# Tuning an antibody Fv against ribosomal protein L29

The starting design was an antibody Fv, modelled against two helices and their connecting loop in 50S ribosomal protein L29 from Candidatus Nomurabacteria. All structures and binding outcomes here were computed, and none came from an experiment.

Target: MKENNNIERNTNFDFKLPKSFKSTEDAEEFGKNATQKQIEVLKTRREQLLIEFQEEMKKSRNQKAANIATQAQFCREAFEAYEKKLKSIK

Starting design: VH: EVQLVESGGGLVQPGGSLRLSCAASGFPNSFLGFHWVRQAPGKGLEWVASISLLLEKISYADSVKGRFTISADTSKNTAYLQMNSLRAEDTAVYYCARLDLSDDPDENSTDYWGQGTLVTVSS VL: DIQMTQSPSSLSASVGDRVTITCRASQSIYNNLAWYQQKPGKAPKLLIYSASTLESGVPSRFSGSRSGTDFTLTISSLQPEDFATYYCQQDDYDRVPWTFGQGTKVEIK

Predicted structure:
């Protein structure tokens, strides 16, 4: 008579997002295959990356800031690929 | 290799309009912003306008707000400065500049400037 | 808006002299200040960014420092090719607009 809490009443939706994108092509391929919810989470990630970029740039123009900027740009490229796909369906 | 080329300068009467272009080529990153800086003959550098593609932000100097419009076409890696209601004090060499960020640990970040394009506003 | 007050507006110096140029920001800009050199008929050339970091290829006789809102460009031993006009510039990437100082013309004494 143990726990019966292994019945999954709450669906834990793991929105699988890559930890980072490796290229423009990688970001665009993700965006073409993304759900609307994945894109919404990615937009929130981009907003956080831009905050981190601005904080890092207060220190100096360094490689870390450059890497953050690149990841934020890849997020935007994924959004654009998603939107382009949506338009092509119509 | 890496180049910024301004064009569109010329002679125009007060109240007239011009459109400047800044074409970028050879840049490893196409998401960096563009900046317009002008220099009147014999005078110092004056910032005019910026468009940050990364931050999605546009800003203007007070002296040009409402008269000038900066824009960019990312597919052409080109920025534009639409200049309306031109005045004699807008006479200057107009430079385009881009800040770059290096992700190479052995290189510092740098900036690039074009050669400038002359705008003369005279009756 | 941020104002950059640069001084002096001009100075005369001899080869070998130590030259100091100052720039004061009207409010805090952290380390977001660049120094540019400009020769007649040429585009400006970046010397120093982030207040004190030398751009690649810039001679080590150039240095930059910060104390609060006061920034200093120093040329430890002036060379013939250093006779030019120098500008400070607020380059806070996320704080547009940019702002330039009025410039300092360094002339041969």
């Amino acid at each position: 008579m143990k726990e019966n809490n292994n019945i999954e009443r709450n669906t834990n939706f793991d929105f699988k997002l890559p930890k980072s994108f490796k290229s423009t092509e990688d970001a665009e391929e993700f965006g073409k295959n993304a759900t609307q919810k994945q894109i919404e989470v990615l937009k929130t990630r981009r907003e956080q990356l831009l905050i981190e970029f601005q904080e890092e740039m207060k220190k100096s123009r360094n490689q870390k800031a450059a890497n953050i900027a690149t990841q934020a740009q890849f997020c935007r490229e994924a959004f654009e690929a998603y939107e382009k796909k949506l338009k092509s369906i119509k | 290799e890496v180049q910024l080329v301004e064009s569109g300068g010329g002679l125009v009467q007060p109240g007239g309009s011009l459109r400047l272009s800044c074409a970028a080529s050879g840049f490893p990153n196409s998401f960096l912003g563009f900046h317009w800086v002008r220099q009147a003959p014999g005078k110092g550098l004056e910032w005019v306008a910026s468009i940050s593609l990364l931050l999605e932000k546009i800003s203007y100097a007070d002296s040009v707000k409402g008269r000038f419009t900066i824009s960019a076409d990312t597919s052409k890696n080109t920025a534009y400065l639409q200049m309306n209601s031109l005045r004699a004090e807008d006479t200057a060499v107009y430079y385009c500049a881009r800040l770059d960020l290096s992700d190479d640990p052995d290189e510092n970040s740098t900036d690039y400037w074009g050669q400038g394009t002359l705008v003369t506003v005279s009756s | 808006d941020i104002q950059m007050t640069q001084s002096p507006s001009s100075l005369s110096a001899s080869v070998g002299d130590r030259v100091t140029i100052t720039c004061r920001a009207s409010q805090s800009i952290y380390n977001n200040l660049a120094w540019y050199q400009q020769k007649p008929g040429k585009a400006p050339k970046l010397l120093i960014y982030s207040a004190s970091t030398l751009e690649s290829g810039v001679p080590s006789r150039f240095s930059g420092s910060r104390s609060g809102t006061d920034f200093t460009l120093t040329i430890s031993s002036l060379q013939p090719e250093d006779f030019a006009t120098y500008y400070c510039q607020q380059d806070d990437y996320d704080r547009v607009p940019w702002t330039f100082g009025q410039g300092t013309k360094v002339e041969i004494k």

Numbering is sequential along each chain. Heavy-chain Leu54, Leu55 and Leu101 covered a largely hydrophobic target patch around Leu50, Phe53, Met57, Ala66 and Ala69. The light chain met the target from Lys58 to Arg61. Each variant was compared with the parent sequence, meaning the best design up to that point.

## CDR-H2 and the target loop

Variant 1, heavy-chain L54V with light-chain N31E, was predicted to bind more weakly. Leu54 had rested against target Leu50, Phe53 and Ala69, which a shorter valine may struggle to reach. The variant could not be placed reliably, leaving that explanation tentative.

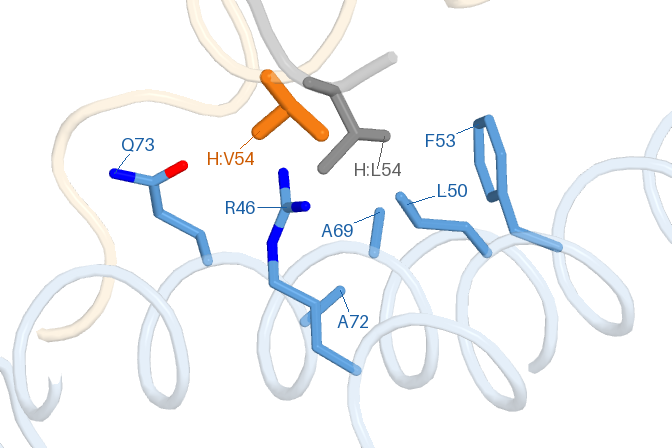
Heavy-chain L54V near target Leu50, Phe53 and Ala69, with the old side chain gray, the new one orange and target residues blue. Dashes in these pictures mark polar contacts in a single prediction; the text counts only contacts that most of the models share.

Variant 2 paired heavy-chain E56Y with light-chain S50Q, and predicted affinity was lower. No dependable pose emerged. Tyrosine could not replace the Glu56 salt bridges to target Arg46 and Arg76, while glutamine may have disrupted the Ser50 hydrogen bond to the target Arg61 backbone.

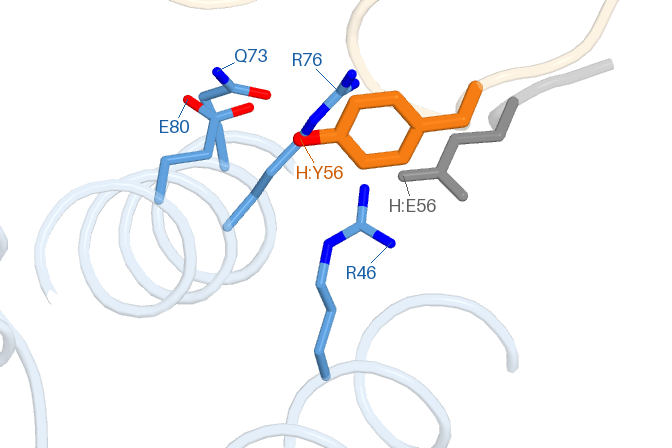
Heavy-chain E56Y overlaid on the parent pose, beside target Arg46 and Arg76.

Light-chain N31Q/D91Y, variant 3, also lowered predicted affinity. Asn31 had only grazed the target, whereas Asp91 had formed a salt bridge with target Arg61. Losing that charge pair was a plausible cause, although the new arrangement was uncertain.

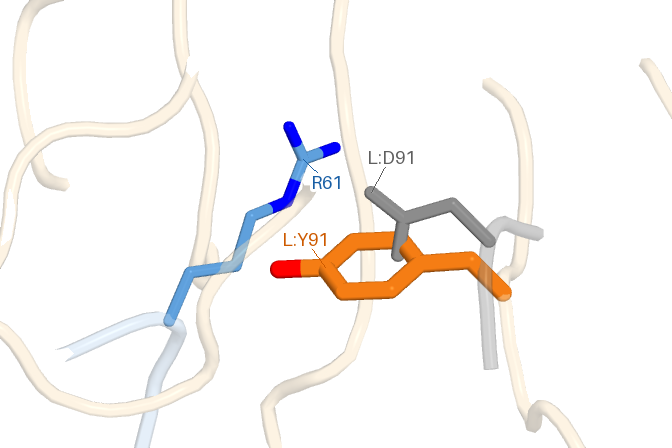
Light-chain D91Y overlaid on the parent pose, beside target Arg61.

## CDR-H1 and CDR-H3

Variant 4, heavy-chain F31Y/D103E, was predicted to bind more tightly and became the parent sequence. Tyr31 kept the packing against target Ala69 and Gln73 and added Thr70. Asp103 had offered a backbone hydrogen bond to target Gln63; the longer Glu103 lay along Ala66, Asn67 and Thr70 and hydrogen-bonded to Thr70. Either substitution could have supplied the gain.

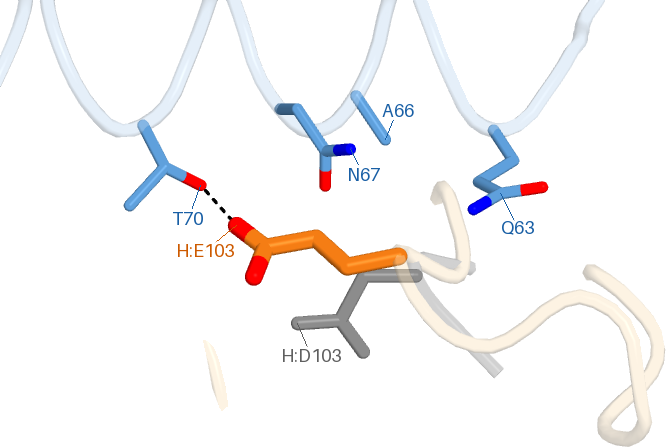
Heavy-chain D103E with target Gln63, Ala66, Asn67 and Thr70.

With heavy-chain Y31Q/L101G, variant 5 had much lower predicted affinity. It removed both the Tyr31 ring and the leucine that had touched target Phe53, Arg61 and Ala66. Lost hydrophobic packing probably mattered, but there was no trustworthy model to check.

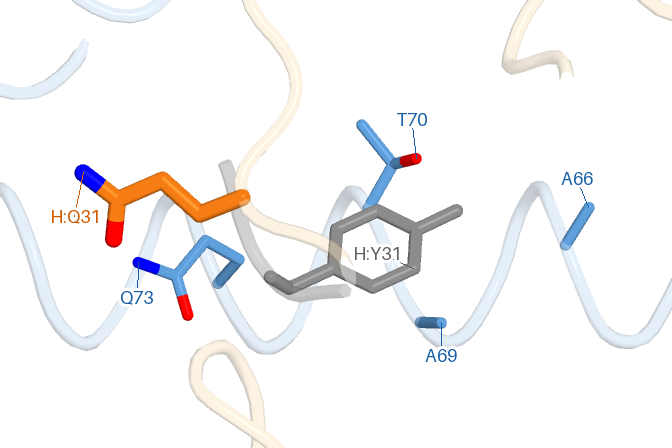
Heavy-chain Y31Q overlaid on the parent pose, near target Ala69, Thr70 and Gln73.

Variant 6, heavy-chain Y31V/D100E/S109W, was predicted to bind far more weakly. Its placement was unresolved. The Tyr31 ring was again missing, and enlarging Asp100 and Ser109, which had both brushed target Arg61, may have crowded that residue.

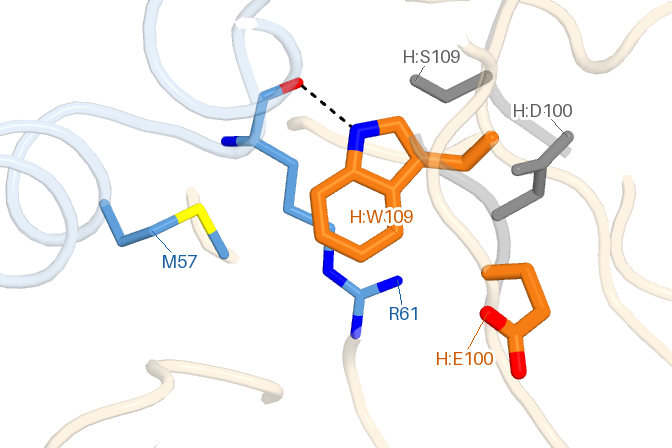
Heavy-chain D100E/S109W near target Met57 and Arg61.

## The light-chain loops and the heavy-chain rim

Heavy-chain P28K with light-chain Y93V, variant 7, left predicted affinity about unchanged and was not kept. Position 28 made no lasting target contact either way. Tyr93 had packed against target Phe53 and Met57, while valine only skimmed Gln54 and Met57. New packing between heavy-chain Glu56 and target Arg76 may have compensated.

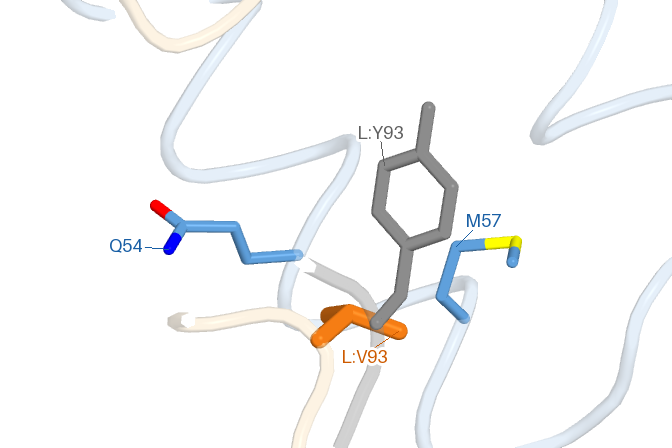
Light-chain Y93V near target Gln54 and Met57, with the parent overlaid on the variant's pose.

Variant 8 combined heavy-chain S30D with light-chain Y30G/P97L; predicted affinity was higher, and all three were carried forward. None of the new residues made substantial contact, and Gly30 gave up tyrosine's packing on target Lys58. However, light-chain Asn31 gained a backbone-to-backbone hydrogen bond with that lysine. Light-chain Tyr93 traded packing on target Phe53 for hydrogen bonds to Gln54 and Arg61, and light-chain Asp91 lost its salt bridge. The gain may have come from the loops resettling.

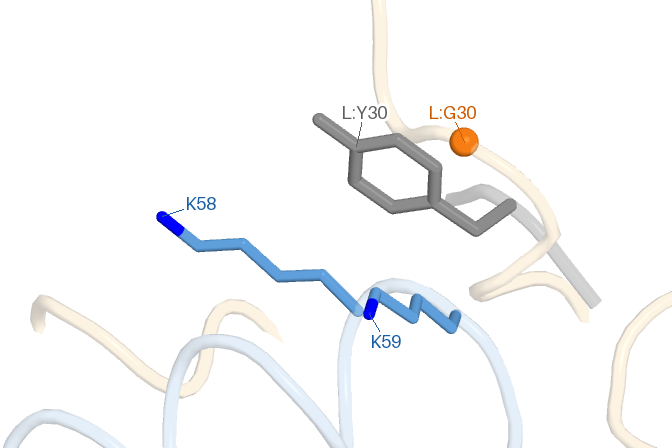
Light-chain Y30G beside target Lys58 and Lys59.

In variant 9, heavy-chain E103R with light-chain D91H sharply lowered predicted affinity. Asp91 by then scarcely reached target Arg61, so a poor fit of the long, positive arginine near target Ala66, Asn67 and Thr70 was a reasonable suspect. The pose was too uncertain to confirm it.

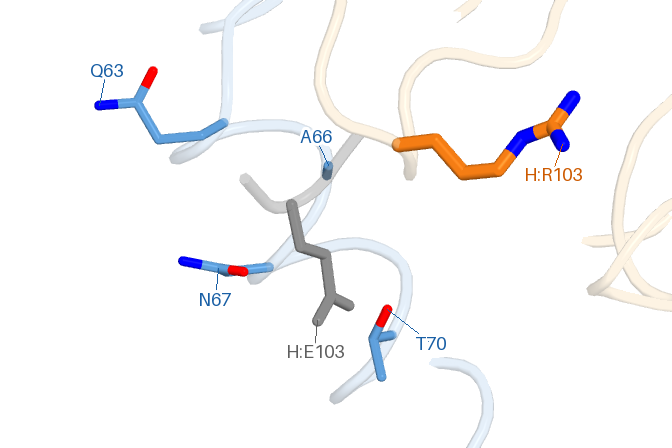
Heavy-chain E103R overlaid on the parent pose, near target Ala66, Asn67 and Thr70.

Variant 10, heavy-chain P28K with light-chain N32S, was predicted to bind more tightly and became the parent sequence. Lys28 had no steady target contact, and Ser32 brushed target Met57 and Lys58 where asparagine had brushed only Lys58. These small differences did not explain the gain.

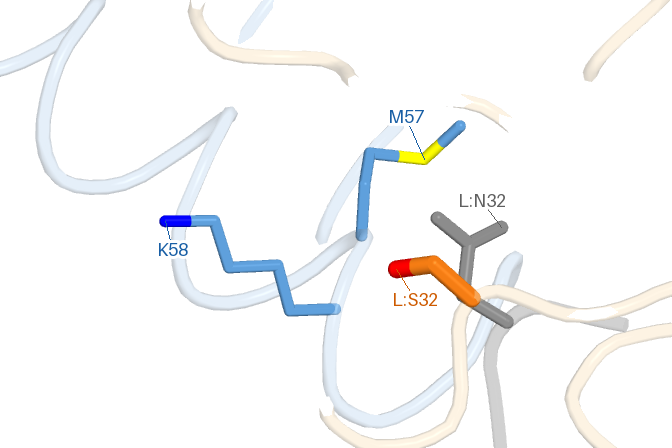
Light-chain N32S beside target Met57 and Lys58.

## The target helix from Leu50 to Lys58

For variant 11, heavy-chain L54Y with light-chain N31Q, predicted affinity was much lower. No reliable complex was obtained. Tyrosine may have been too bulky for the Leu54 site, which, together with the valine result, suggested a need for leucine's shape. Replacing Asn31 also put its hydrogen bonds to the target Lys58 and Lys59 backbone at risk.

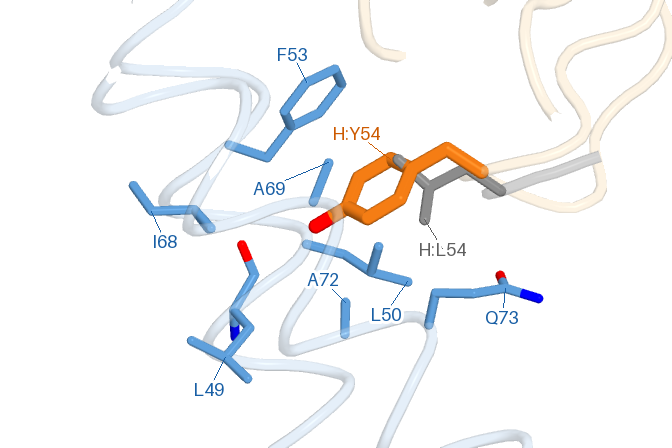
Heavy-chain L54Y overlaid on the parent pose, among target Leu50, Phe53 and Ala69.

Variant 12 joined heavy-chain L55W to light-chain G30N/D94E and was predicted to bind far more weakly. Trp55 still packed against target Leu50 and Gln54, Asn30 gained packing on Lys58, and Glu94 retained the salt bridge to that lysine. Light-chain Tyr93 lost its backbone hydrogen bond to target Gln54, but this hardly accounted for so large a drop.

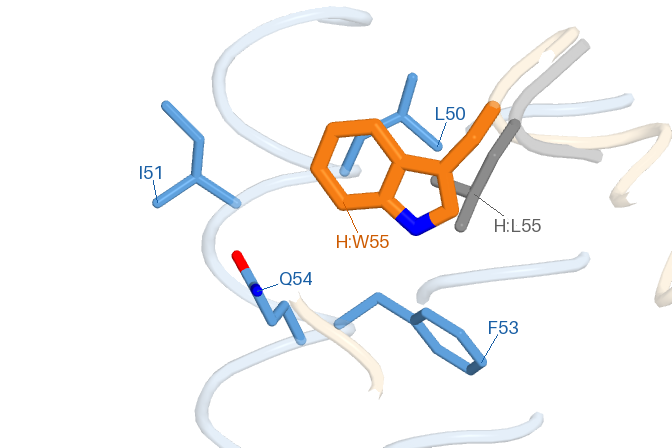
Heavy-chain L55W near target Leu50, Ile51, Phe53 and Gln54.

Heavy-chain S102I with light-chain Y93S gave variant 13 a lower predicted affinity. Position 102 remained marginal to the interface. Ser93 kept the backbone hydrogen bond to target Gln54 but lost the ring's packing on Gln54 and Met57. Since valine had been tolerated earlier, some nonpolar bulk may have mattered more than aromaticity.

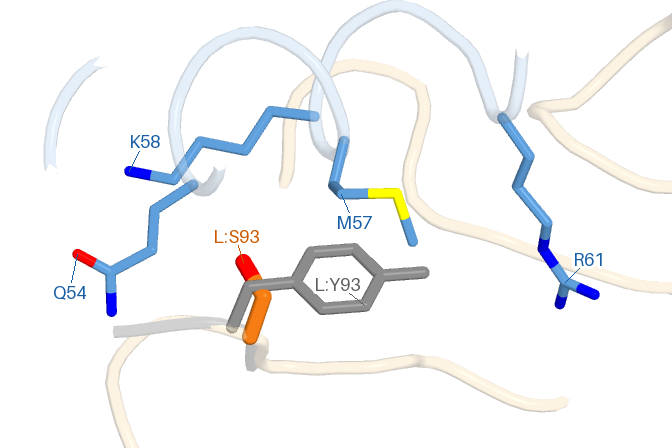
Light-chain Y93S with target Gln54, Met57, Lys58 and Arg61.

## CDR-H3 and the light-chain edge

Variant 14, heavy-chain E103D with light-chain S32N, was predicted to bind much more weakly. Both substitutions restored starting residues. Asp103 kept the backbone hydrogen bond to target Gln63 but lost Ala66, Asn67 and Thr70, while Asn32 packed against target Lys58. Preserving the negative charge was not enough in this combination.

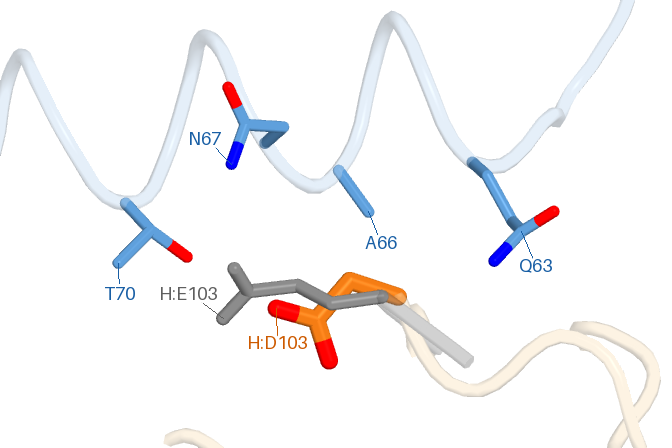
Heavy-chain E103D with target Gln63, Ala66, Asn67 and Thr70.

Variant 15 carried heavy-chain N29Q and light-chain N31D/S50N, and its predicted affinity was lower. Gln29 gained a hydrogen bond to target Thr70, but the two light-chain positions lost theirs to the target backbone at Lys58, Lys59 and Arg61. Those losses probably outweighed the addition.

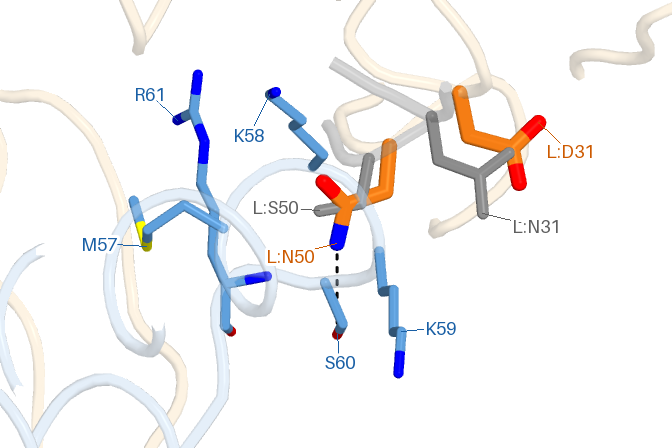
Light-chain N31D/S50N along target Met57 to Arg61.

Heavy-chain E103H/P105H, variant 16, was predicted to bind about as tightly as the parent sequence and was not adopted. His103 only grazed target Gln63, and His105 lost proline's packing there. The contacts did not explain this tolerance, which argued against treating the Glu103 interactions as essential.

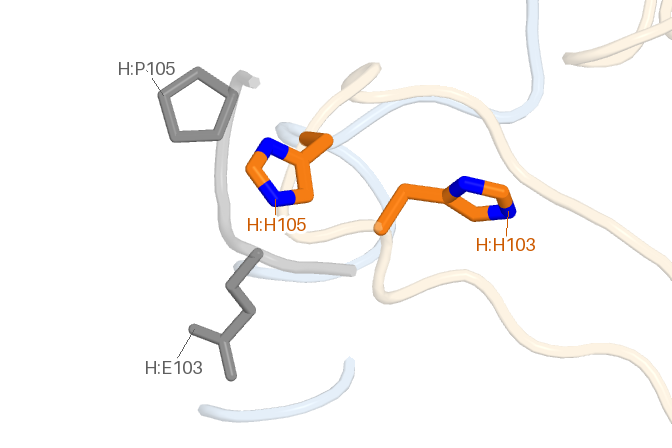
Heavy-chain E103H/P105H, with the parent overlaid on the variant's pose.

Variant 17, heavy-chain I58T with light-chain S32N, had lower predicted affinity. Position 58 made no stable target contact, and position 32 still lightly touched target Met57 and Lys58, so the cause was unclear. Ser32 had fared better than asparagine in every comparison, though never as a lone substitution.

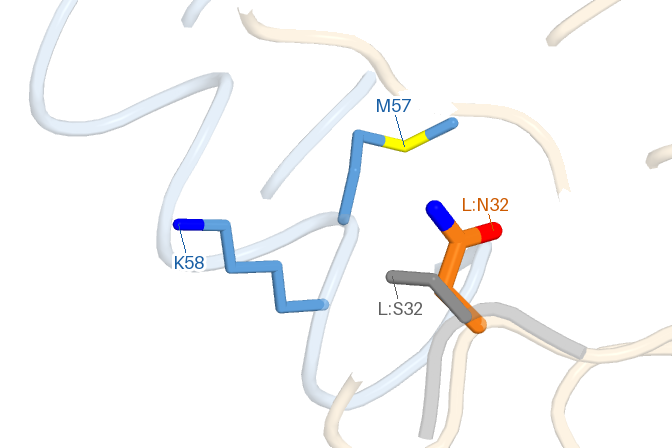
Light-chain S32N beside target Met57 and Lys58.

## The whole interface

The best design was variant 10, carrying heavy-chain P28K/S30D/F31Y/D103E and light-chain Y30G/N32S/P97L. It was predicted to bind far more tightly than the starting design, with moderate confidence in the modelled interface.

Final design: VH: EVQLVESGGGLVQPGGSLRLSCAASGFKNDYLGFHWVRQAPGKGLEWVASISLLLEKISYADSVKGRFTISADTSKNTAYLQMNSLRAEDTAVYYCARLDLSEDPDENSTDYWGQGTLVTVSS VL: DIQMTQSPSSLSASVGDRVTITCRASQSIGNSLAWYQQKPGKAPKLLIYSASTLESGVPSRFSGSRSGTDFTLTISSLQPEDFATYYCQQDDYDRVLWTFGQGTKVEIK

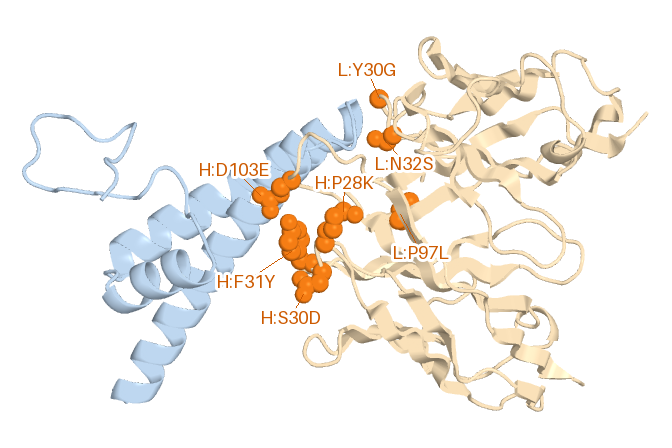
The final complex, with the target pale blue, the binder pale orange and side chains that differ from the start as orange spheres.

On this target, the predictions favored leucines at heavy-chain 54, 55 and 101 over the hydrophobic patch around target Phe53. They also favored heavy-chain Tyr31 and Glu103 near target Thr70, and an acid at heavy-chain 56 facing target Arg76. On the light chain, the preferred set was Asn31 and Ser50 for hydrogen bonds to the target backbone, small residues at 30 and 32, and some nonpolar bulk at 93.

The predictions disfavored variants that resized those leucines, removed the heavy-chain Tyr31 ring or added bulk around target Arg61. Returning heavy-chain 103 to aspartate or placing arginine there also accompanied large predicted losses, although histidine was tolerated alongside P105H. Every variant combined substitutions, so these preferences for individual positions remain inferences.